# Minibinder variants against a BLUF domain protein

The starting design is a helical minibinder of 74 residues that lies across helices and strands of its target, a BLUF domain-containing protein from Alphaproteobacteria.

Target sequence: MLFRIIYSSRITRFLSRQELQELCHRASERNRRDNITGLFLCDGVRFLQAIEGEREVVEALMHRIGRDDRHTNISYAYRGFVTDREFPDWSMQEPFGPGDDPTIFVQKVGIDVQNVSNPHLQAQFIGFARLAASSKSRI

Starting design: LEDKNYPPLSQIDFSEFDEIVEKNLSAEELYKEAEKFFNEGKYAQSAMVFYYIFFEYGFDNMEKYMKELEEKVQ

Computed backbone of the complex, before any changes:
């Protein structure tokens, strides 16, 4: 049995592209070691992340995530046991921000979730990307 | 396909969802839009509006909404 957490949160301060790239690099190295798969999205205002793996490892990671002062207002879209991974690896999309092409962001997220078998999970991540691409959430 | 109400998401026209996001609606107004999509059988669009509410306002009852949607798309 595998465990999955999906959460959304609000970023507490401006995070530069370099800071987000460093976050991604450190998270990728740790998650590979811990056999955590998932997808991490950032639109400059919010995080959305799915993490999957052994329950104790996923819960320990979520505890560390919950204490991170770069975000607040953590809300869970899912937290529970699953039979199979929906994500083949752990990855983070390039952060979406001012000056970025919203069409490319939406397309990349669509590719990242194209093999997700649960259509509600696909809708969640595609919906986040389309919301991020709208004028309301870009600035 | 198994469910004609939930075709592959790459093939769904999301123009109606994009219009809703541009309208700067309240949470209550977004709920009504999600219910309209649900009652029209547009379950992918309904789910995306519910997740929009979740991302903007952090609804605590997202599991309930997901269960209701899953019951409709089987």
């Amino acid at each position: 049995m595998l465990f999955r957490i999906i959460y959304s949160s609000r970023i507490t301060r401006f995070l530069s592209r370099q800071e987000l790239q460093e976050l991604c690099h450190r998270a990728s190295e740790r998650n590979r070691r811990d056999n955590i798969t998932g997808l991490f999205l950032c639109d400059g205002v919010r995080f959305l992340q799915a993490i999957e793996g052994e329950r104790e490892v996923v819960e320990a990671l979520m505890h560390r995530i919950g204490r991170d002062d770069r975000h607040t207002n953590i809300s869970y879209a899912y937290r529970g046991f699953v039979t199979d991974r929906e994500f083949p690896d752990w990855s983070m999309q390039e952060p979406f921000g001012p000056g970025d092409d919203p069409t490319i962001f939406v397309q990349k997220v669509g590719i990242d979730v194209q093999n997700v078998s649960n259509p509600h999970l696909q809708a969640q991540f595609i919906g986040f990307a389309r919301l991020a691409a709208s004028s309301k959430s870009r600035i | 396909l198994e469910d004609k109400n939930y075709p592959p998401l790459s093939q769904i026209d999301f123009s109606e969802f994009d219009e809703i996001v541009e309208k700067n609606l309240s949470a209550e107004e977004l709920y009504k839009e999600a219910e309209k999509f649900f009652n029209e059988g547009k379950y992918a669009q309904s789910a995306m509006v519910f997740y929009y509410i979740f991302f903007e306002y952090g609804f605590d009852n997202m599991e309930k909404y997901m269960k209701e949607l899953e019951e409709k798309v089987q």

Binder helix 3 runs along the target's helical stretch from Pro119 to Leu131 and reaches the neighbouring strands, while helix 1 flanks target Arg130. All structures and outcomes here are model predictions, untested by experiment.

## 1. Leucine in place of Ala47

Binder Ala47, in helix 3, only grazes target Ala123. With leucine here, the binder is predicted to bind far more strongly than the starting design. Leu47 rests against target Pro119, His120 and Ala123, probably filling space that alanine leaves empty, and binder Tyr51 gains a hydrogen bond to target His120. The mutation is carried forward.

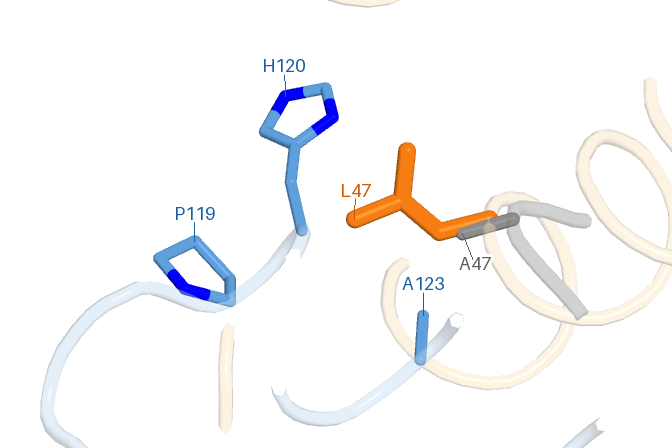
Leucine (orange) in place of Ala47 (gray), with target Pro119, His120 and Ala123 (blue). Here and below, any dashes link polar atoms that lie close in one sampled model; the discussion ignores those that don't recur across predictions.

## 2. Lysine in place of Phe17

Binder Phe17, in helix 1, lies against target Gly127 and Arg130. Lysine is predicted to destabilize the complex greatly relative to the best design so far. No reliable pose emerges, but exchanging a ring for a positive charge beside an arginine is a plausible cause.

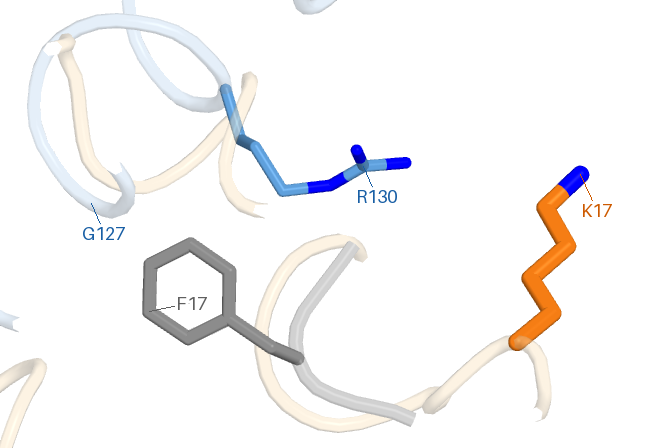
Lysine in place of Phe17, overlaid on the earlier pose, with target Gly127 and Arg130.

## 3. Asparagine in place of Phe17, tyrosine in place of Phe55

Binder Phe17 meets target Gly127 and Arg130, while Phe55, in helix 3, sits among target Ser8, Leu48, Gln124, Phe128 and Leu131. This variant is expected to bind less avidly than the best design so far. Asn17 makes no lasting contact, whereas Tyr55 keeps most of the packing and hydrogen-bonds to the backbone of target Gln124. Either mutation could be responsible.

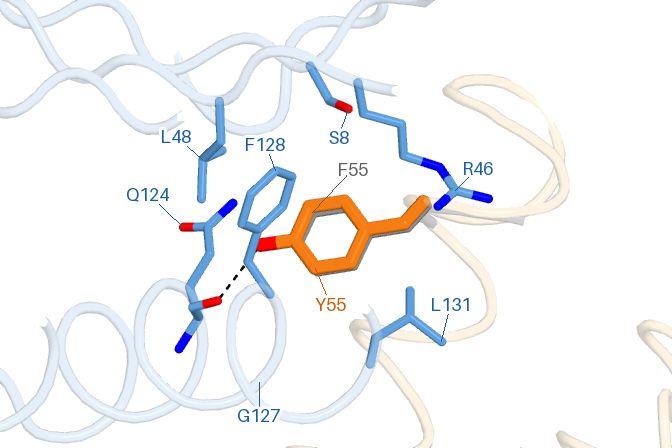
Tyrosine in place of Phe55, with target Ser8, Leu48, Gln124, Phe128 and Leu131.

## 4. Glutamate in place of Phe14

Binder Phe14, in helix 1, covers target Ile126 and Arg130. With glutamate, predicted binding is far weaker than for the best design so far. The binder cannot be placed with confidence; a carboxylate probably makes a poor cover for nonpolar isoleucine, even with an arginine nearby.

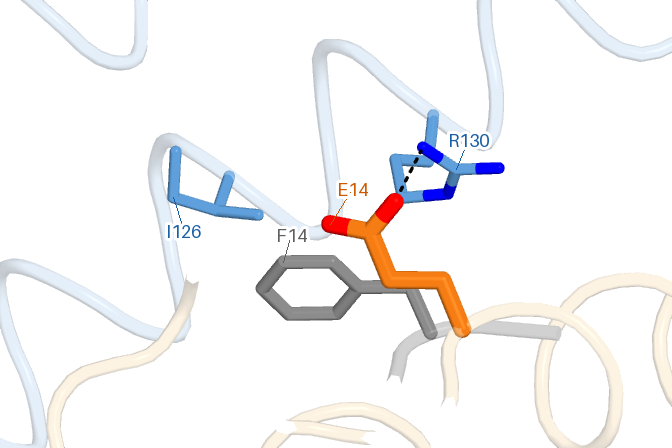
Glutamate in place of Phe14, with target Ile126 and Arg130.

## 5. Isoleucine in place of Met62

Binder Met62, in helix 4, has no persistent contact with the target. Isoleucine leaves the modelled complex about as stable as that of the best design so far. It too stays off the target, which may explain the tolerance, and it is not kept.

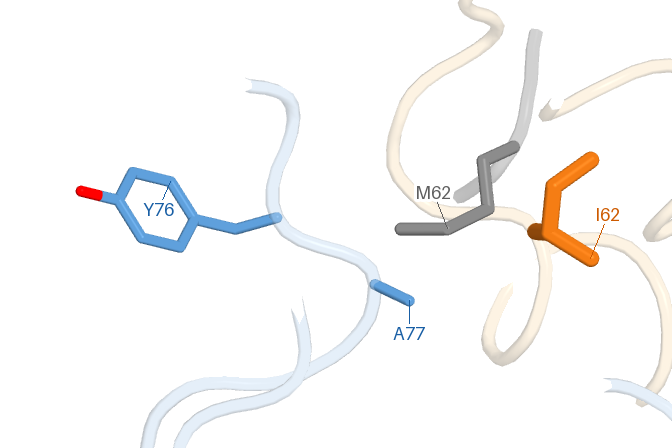
Isoleucine in place of Met62, with target Tyr76 and Ala77.

## 6. Serine in place of Tyr51

Binder Tyr51, in helix 3, both presses against and hydrogen-bonds to target His120 and Gln124. The serine variant is expected to bind far less avidly than the best design so far. Ser51 merely brushes target Gln124, and seems too short to supply either the packing or the hydrogen bonds.

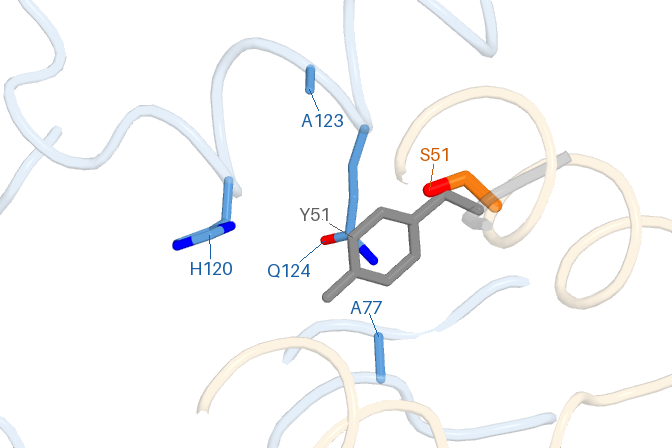
Serine in place of Tyr51, with target His120, Ala123 and Gln124.

## 7. Leucine in place of Glu70

In the best design so far, binder Glu70 of helix 4 has no settled target contact. With leucine, the binder is predicted to bind about as strongly. Leu70 reaches target His120, but this contact apparently adds little, and the mutation is not kept.

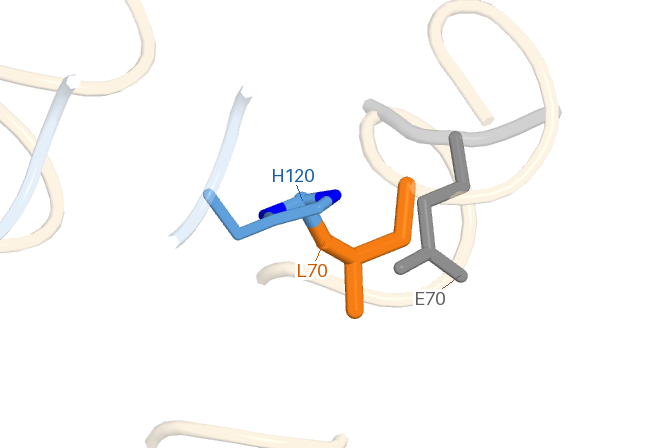
Leucine in place of Glu70, with target His120.

## 8. Valine in place of Phe54

Binder Phe54, in helix 3, lies over the target's strands at Ser8, Ser75, Tyr76 and Ala77. Valine destabilizes the modelled complex relative to the best design so far. It only skims target Ser75, suggesting that a small branched side chain cannot span this surface.

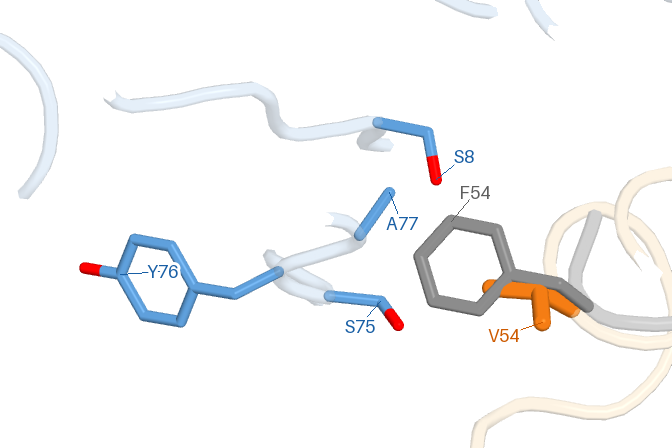
Valine in place of Phe54, with target Ser8, Ser75, Tyr76 and Ala77.

## 9. Phenylalanine in place of Tyr51

This mutation removes the hydroxyl of binder Tyr51, which hydrogen-bonds to target His120 and Gln124. The variant is expected to bind less avidly than the best design so far. Phe51 still leans on target Gln124 but loses those bonds, and new polar contacts from helix 4 do not appear to compensate. The penalty is milder than with serine, suggesting that ring and hydroxyl both contribute.

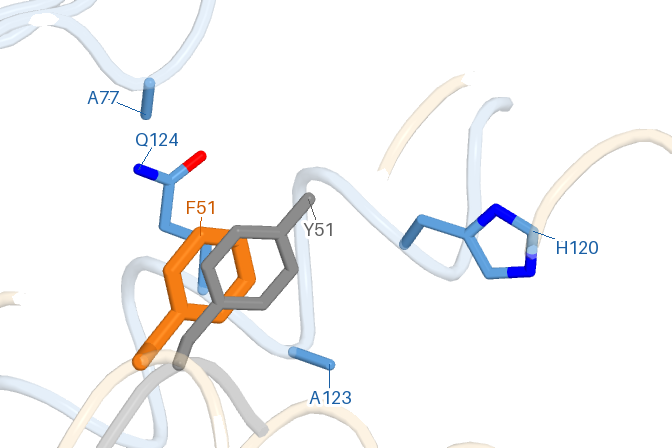
Phenylalanine in place of Tyr51, with target His120, Ala123 and Gln124.

## 10. Phenylalanine in place of Leu47, methionine in place of Phe55

Binder Leu47 touches target Pro119, His120 and Ala123, and binder Phe55 bridges the target's strands and helix. Together the mutations are predicted to destabilize the complex greatly against the best design so far. Phe47 loses target Ala123, while Met55 retains only target Phe128 and Leu131. Both may fit less well, but their effects cannot be separated.

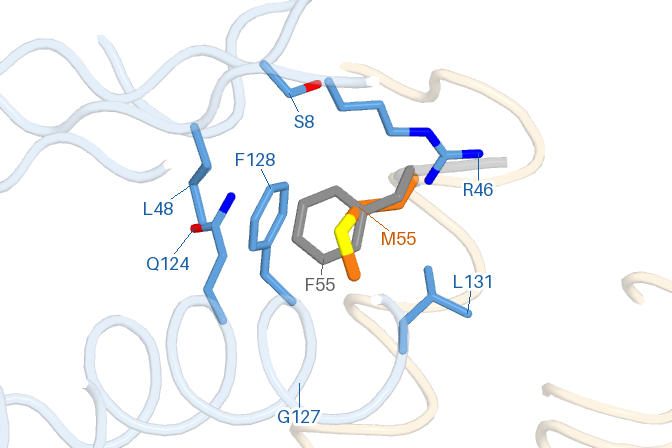
Methionine in place of Phe55, with target Ser8, Leu48, Gln124, Phe128 and Leu131.

## 11. Leucine in place of Ala44, aspartate in place of Glu56

In binder helix 3, Ala44 scarcely reaches target Ala123, and Glu56 forms a salt bridge with target Arg46. This variant is expected to bind far more avidly than the best design so far. Leu44 settles against target Pro119 and Ala123, Asp56 keeps the salt bridge, and binder Val21 regains contact with target Ser134. Added nonpolar packing is a plausible reason, although neither mutation is tried alone. Both are carried forward.

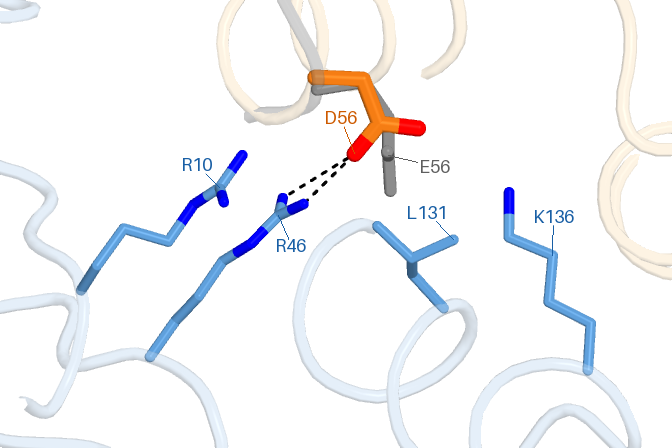
Aspartate in place of Glu56, with target Arg10, Arg46, Leu131 and Lys136.

## 12. Tyrosine in place of Phe38, lysine in place of Glu68

Binder Phe38, in helix 2, and Glu68, in helix 4, make no sustained target contact. The mutations leave predicted stability about level with the best design so far. Neither new residue engages the target, which probably explains this, and neither is kept.

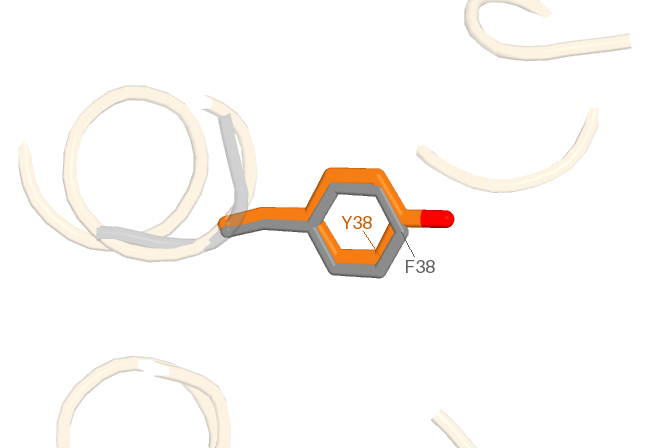
Tyrosine in place of Phe38, with no target residue near enough to show.

## 13. Isoleucine in place of Tyr51

Binder Tyr51 now touches target Ala123 as well as its hydrogen-bond partners, target His120 and Gln124. With isoleucine, computed binding is far weaker than for the best design so far. Ile51 meets target Ala123 and Gln124 without hydrogen bonds, and binder Phe17, Leu47 and Met48 lose some packing while helix 4 gains contacts. Nonpolar bulk alone seems unable to replace the long, flat phenol.

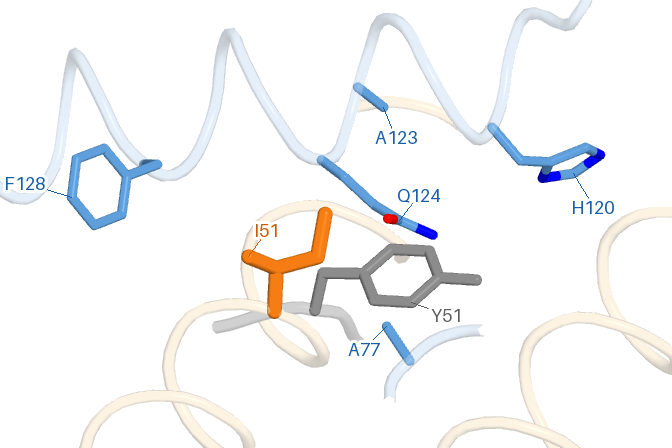
Isoleucine in place of Tyr51, with target His120, Ala123 and Gln124.

## 14. Asparagine in place of Leu47

Binder Leu47 occupies the patch formed by target Pro119, His120 and Ala123. Asparagine sharply destabilizes the modelled complex relative to the best design so far. Asn47 makes only glancing contact with target His120 and Ala123. As it resembles leucine in shape, its polarity is the likely problem.

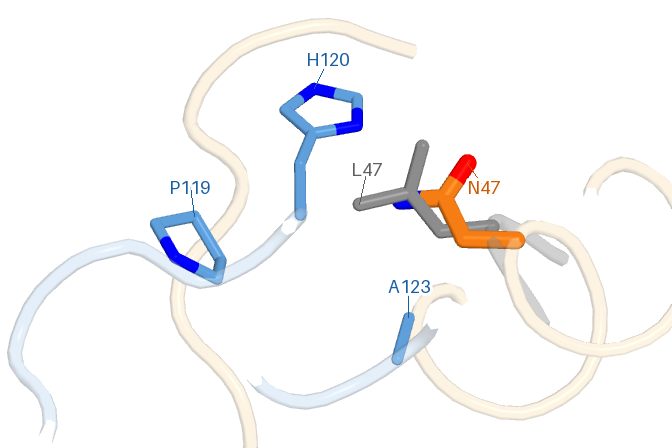
Asparagine in place of Leu47, with target Pro119, His120 and Ala123.

## 15. Phenylalanine in place of Glu2

Binder Glu2, in the N-terminal loop, just brushes target His120. The phenylalanine variant is expected to bind more avidly than the best design so far. Phe2 touches the same histidine just as lightly, so the contacts do not explain the gain. The mutation is carried forward.

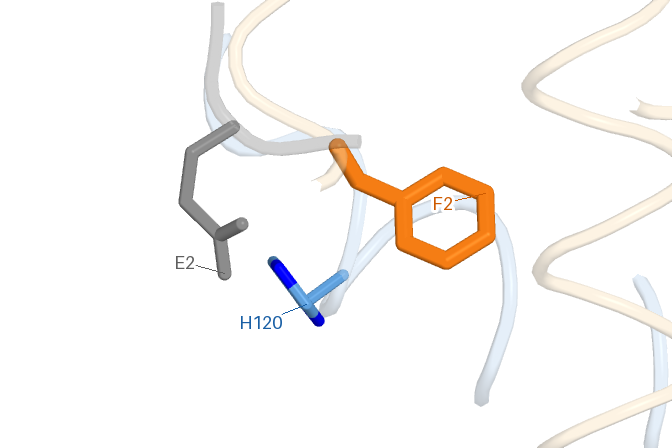
Phenylalanine in place of Glu2, with target His120.

## 16. Isoleucine in place of Phe55

Binder Phe55 nestles among target Ser8, Leu48, Gln124, Phe128 and Leu131. With isoleucine, the binder is predicted to bind more weakly than the best design so far. Ile55 contacts only target Arg46 and Leu131, and binder Tyr51 loses its hydrogen bond to target Gln124. The shorter side chain probably leaves the pocket underfilled.

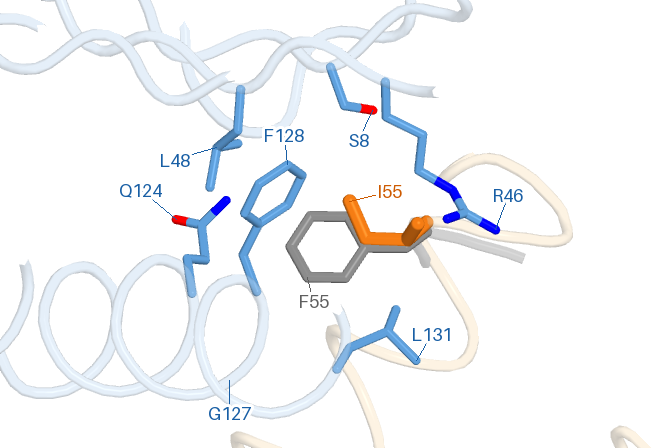
Isoleucine in place of Phe55, with target Ser8, Arg46, Leu48, Phe128 and Leu131.

## 17. Methionine in place of Val21, leucine in place of Tyr52

Binder Val21, in helix 1, touches target Leu131 and Ser134, and binder Tyr52, in helix 3, shares that leucine. The mutations leave the modelled complex about as stable as that of the best design so far. Both new residues still cover target Leu131. Met21 adds contacts with target Arg130 and Arg138, while binder Leu44 loses target Pro119, so gains and losses may cancel. Neither mutation is kept.

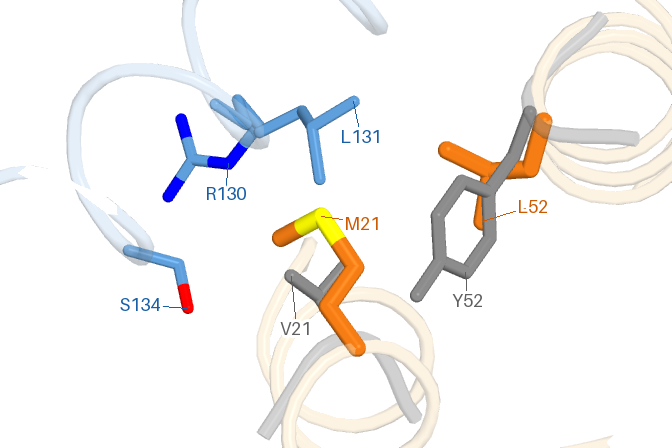
Methionine in place of Val21 and leucine in place of Tyr52, with target Arg130, Leu131 and Ser134.

## The final design and what the target favors

Design 15 is the best overall and is predicted to bind far more strongly than the start. It carries phenylalanine in place of Glu2, leucines in place of Ala44 and Ala47, and aspartate in place of Glu56.

Final design: LFDKNYPPLSQIDFSEFDEIVEKNLSAEELYKEAEKFFNEGKYLQSLMVFYYIFFDYGFDNMEKYMKELEEKVQ

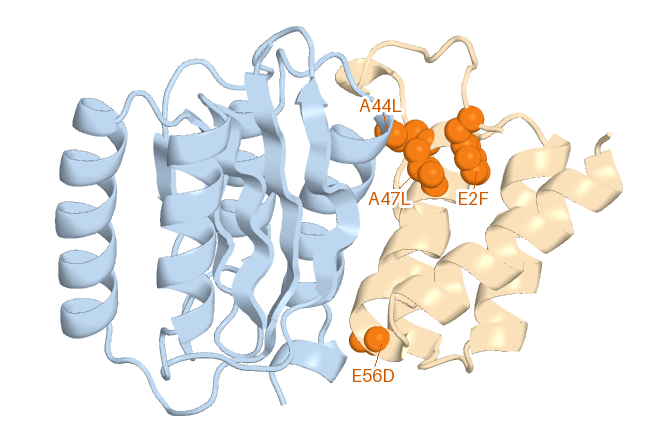
The final complex, with the target pale blue, the binder pale orange and the side chains that differ from the start as orange spheres.

The predictions favor an interface carried by binder helix 3. Position 47 is best served by leucine against target Pro119, His120 and Ala123, and position 51 by tyrosine, which offers both a ring and hydrogen bonds to target His120 and Gln124. Phenylalanines are preferred at 54, over the strands, and at 55, between strands and helix. Leucine at 44 and aspartate at 56, facing target Arg46, are supported as a pair. In helix 1, the predictions favor phenylalanines at 14 and 17 around target Arg130, while phenylalanine at loop position 2 helps for no evident structural reason.

They argue against glutamate at 14, lysine at 17, small or polar residues at 47, loss of the hydroxyl at 51, and smaller nonaromatic side chains at 51, 54 and 55. The mutations tried in binder helices 2 and 4, and the paired nonpolar exchanges at 21 and 52, make little predicted difference.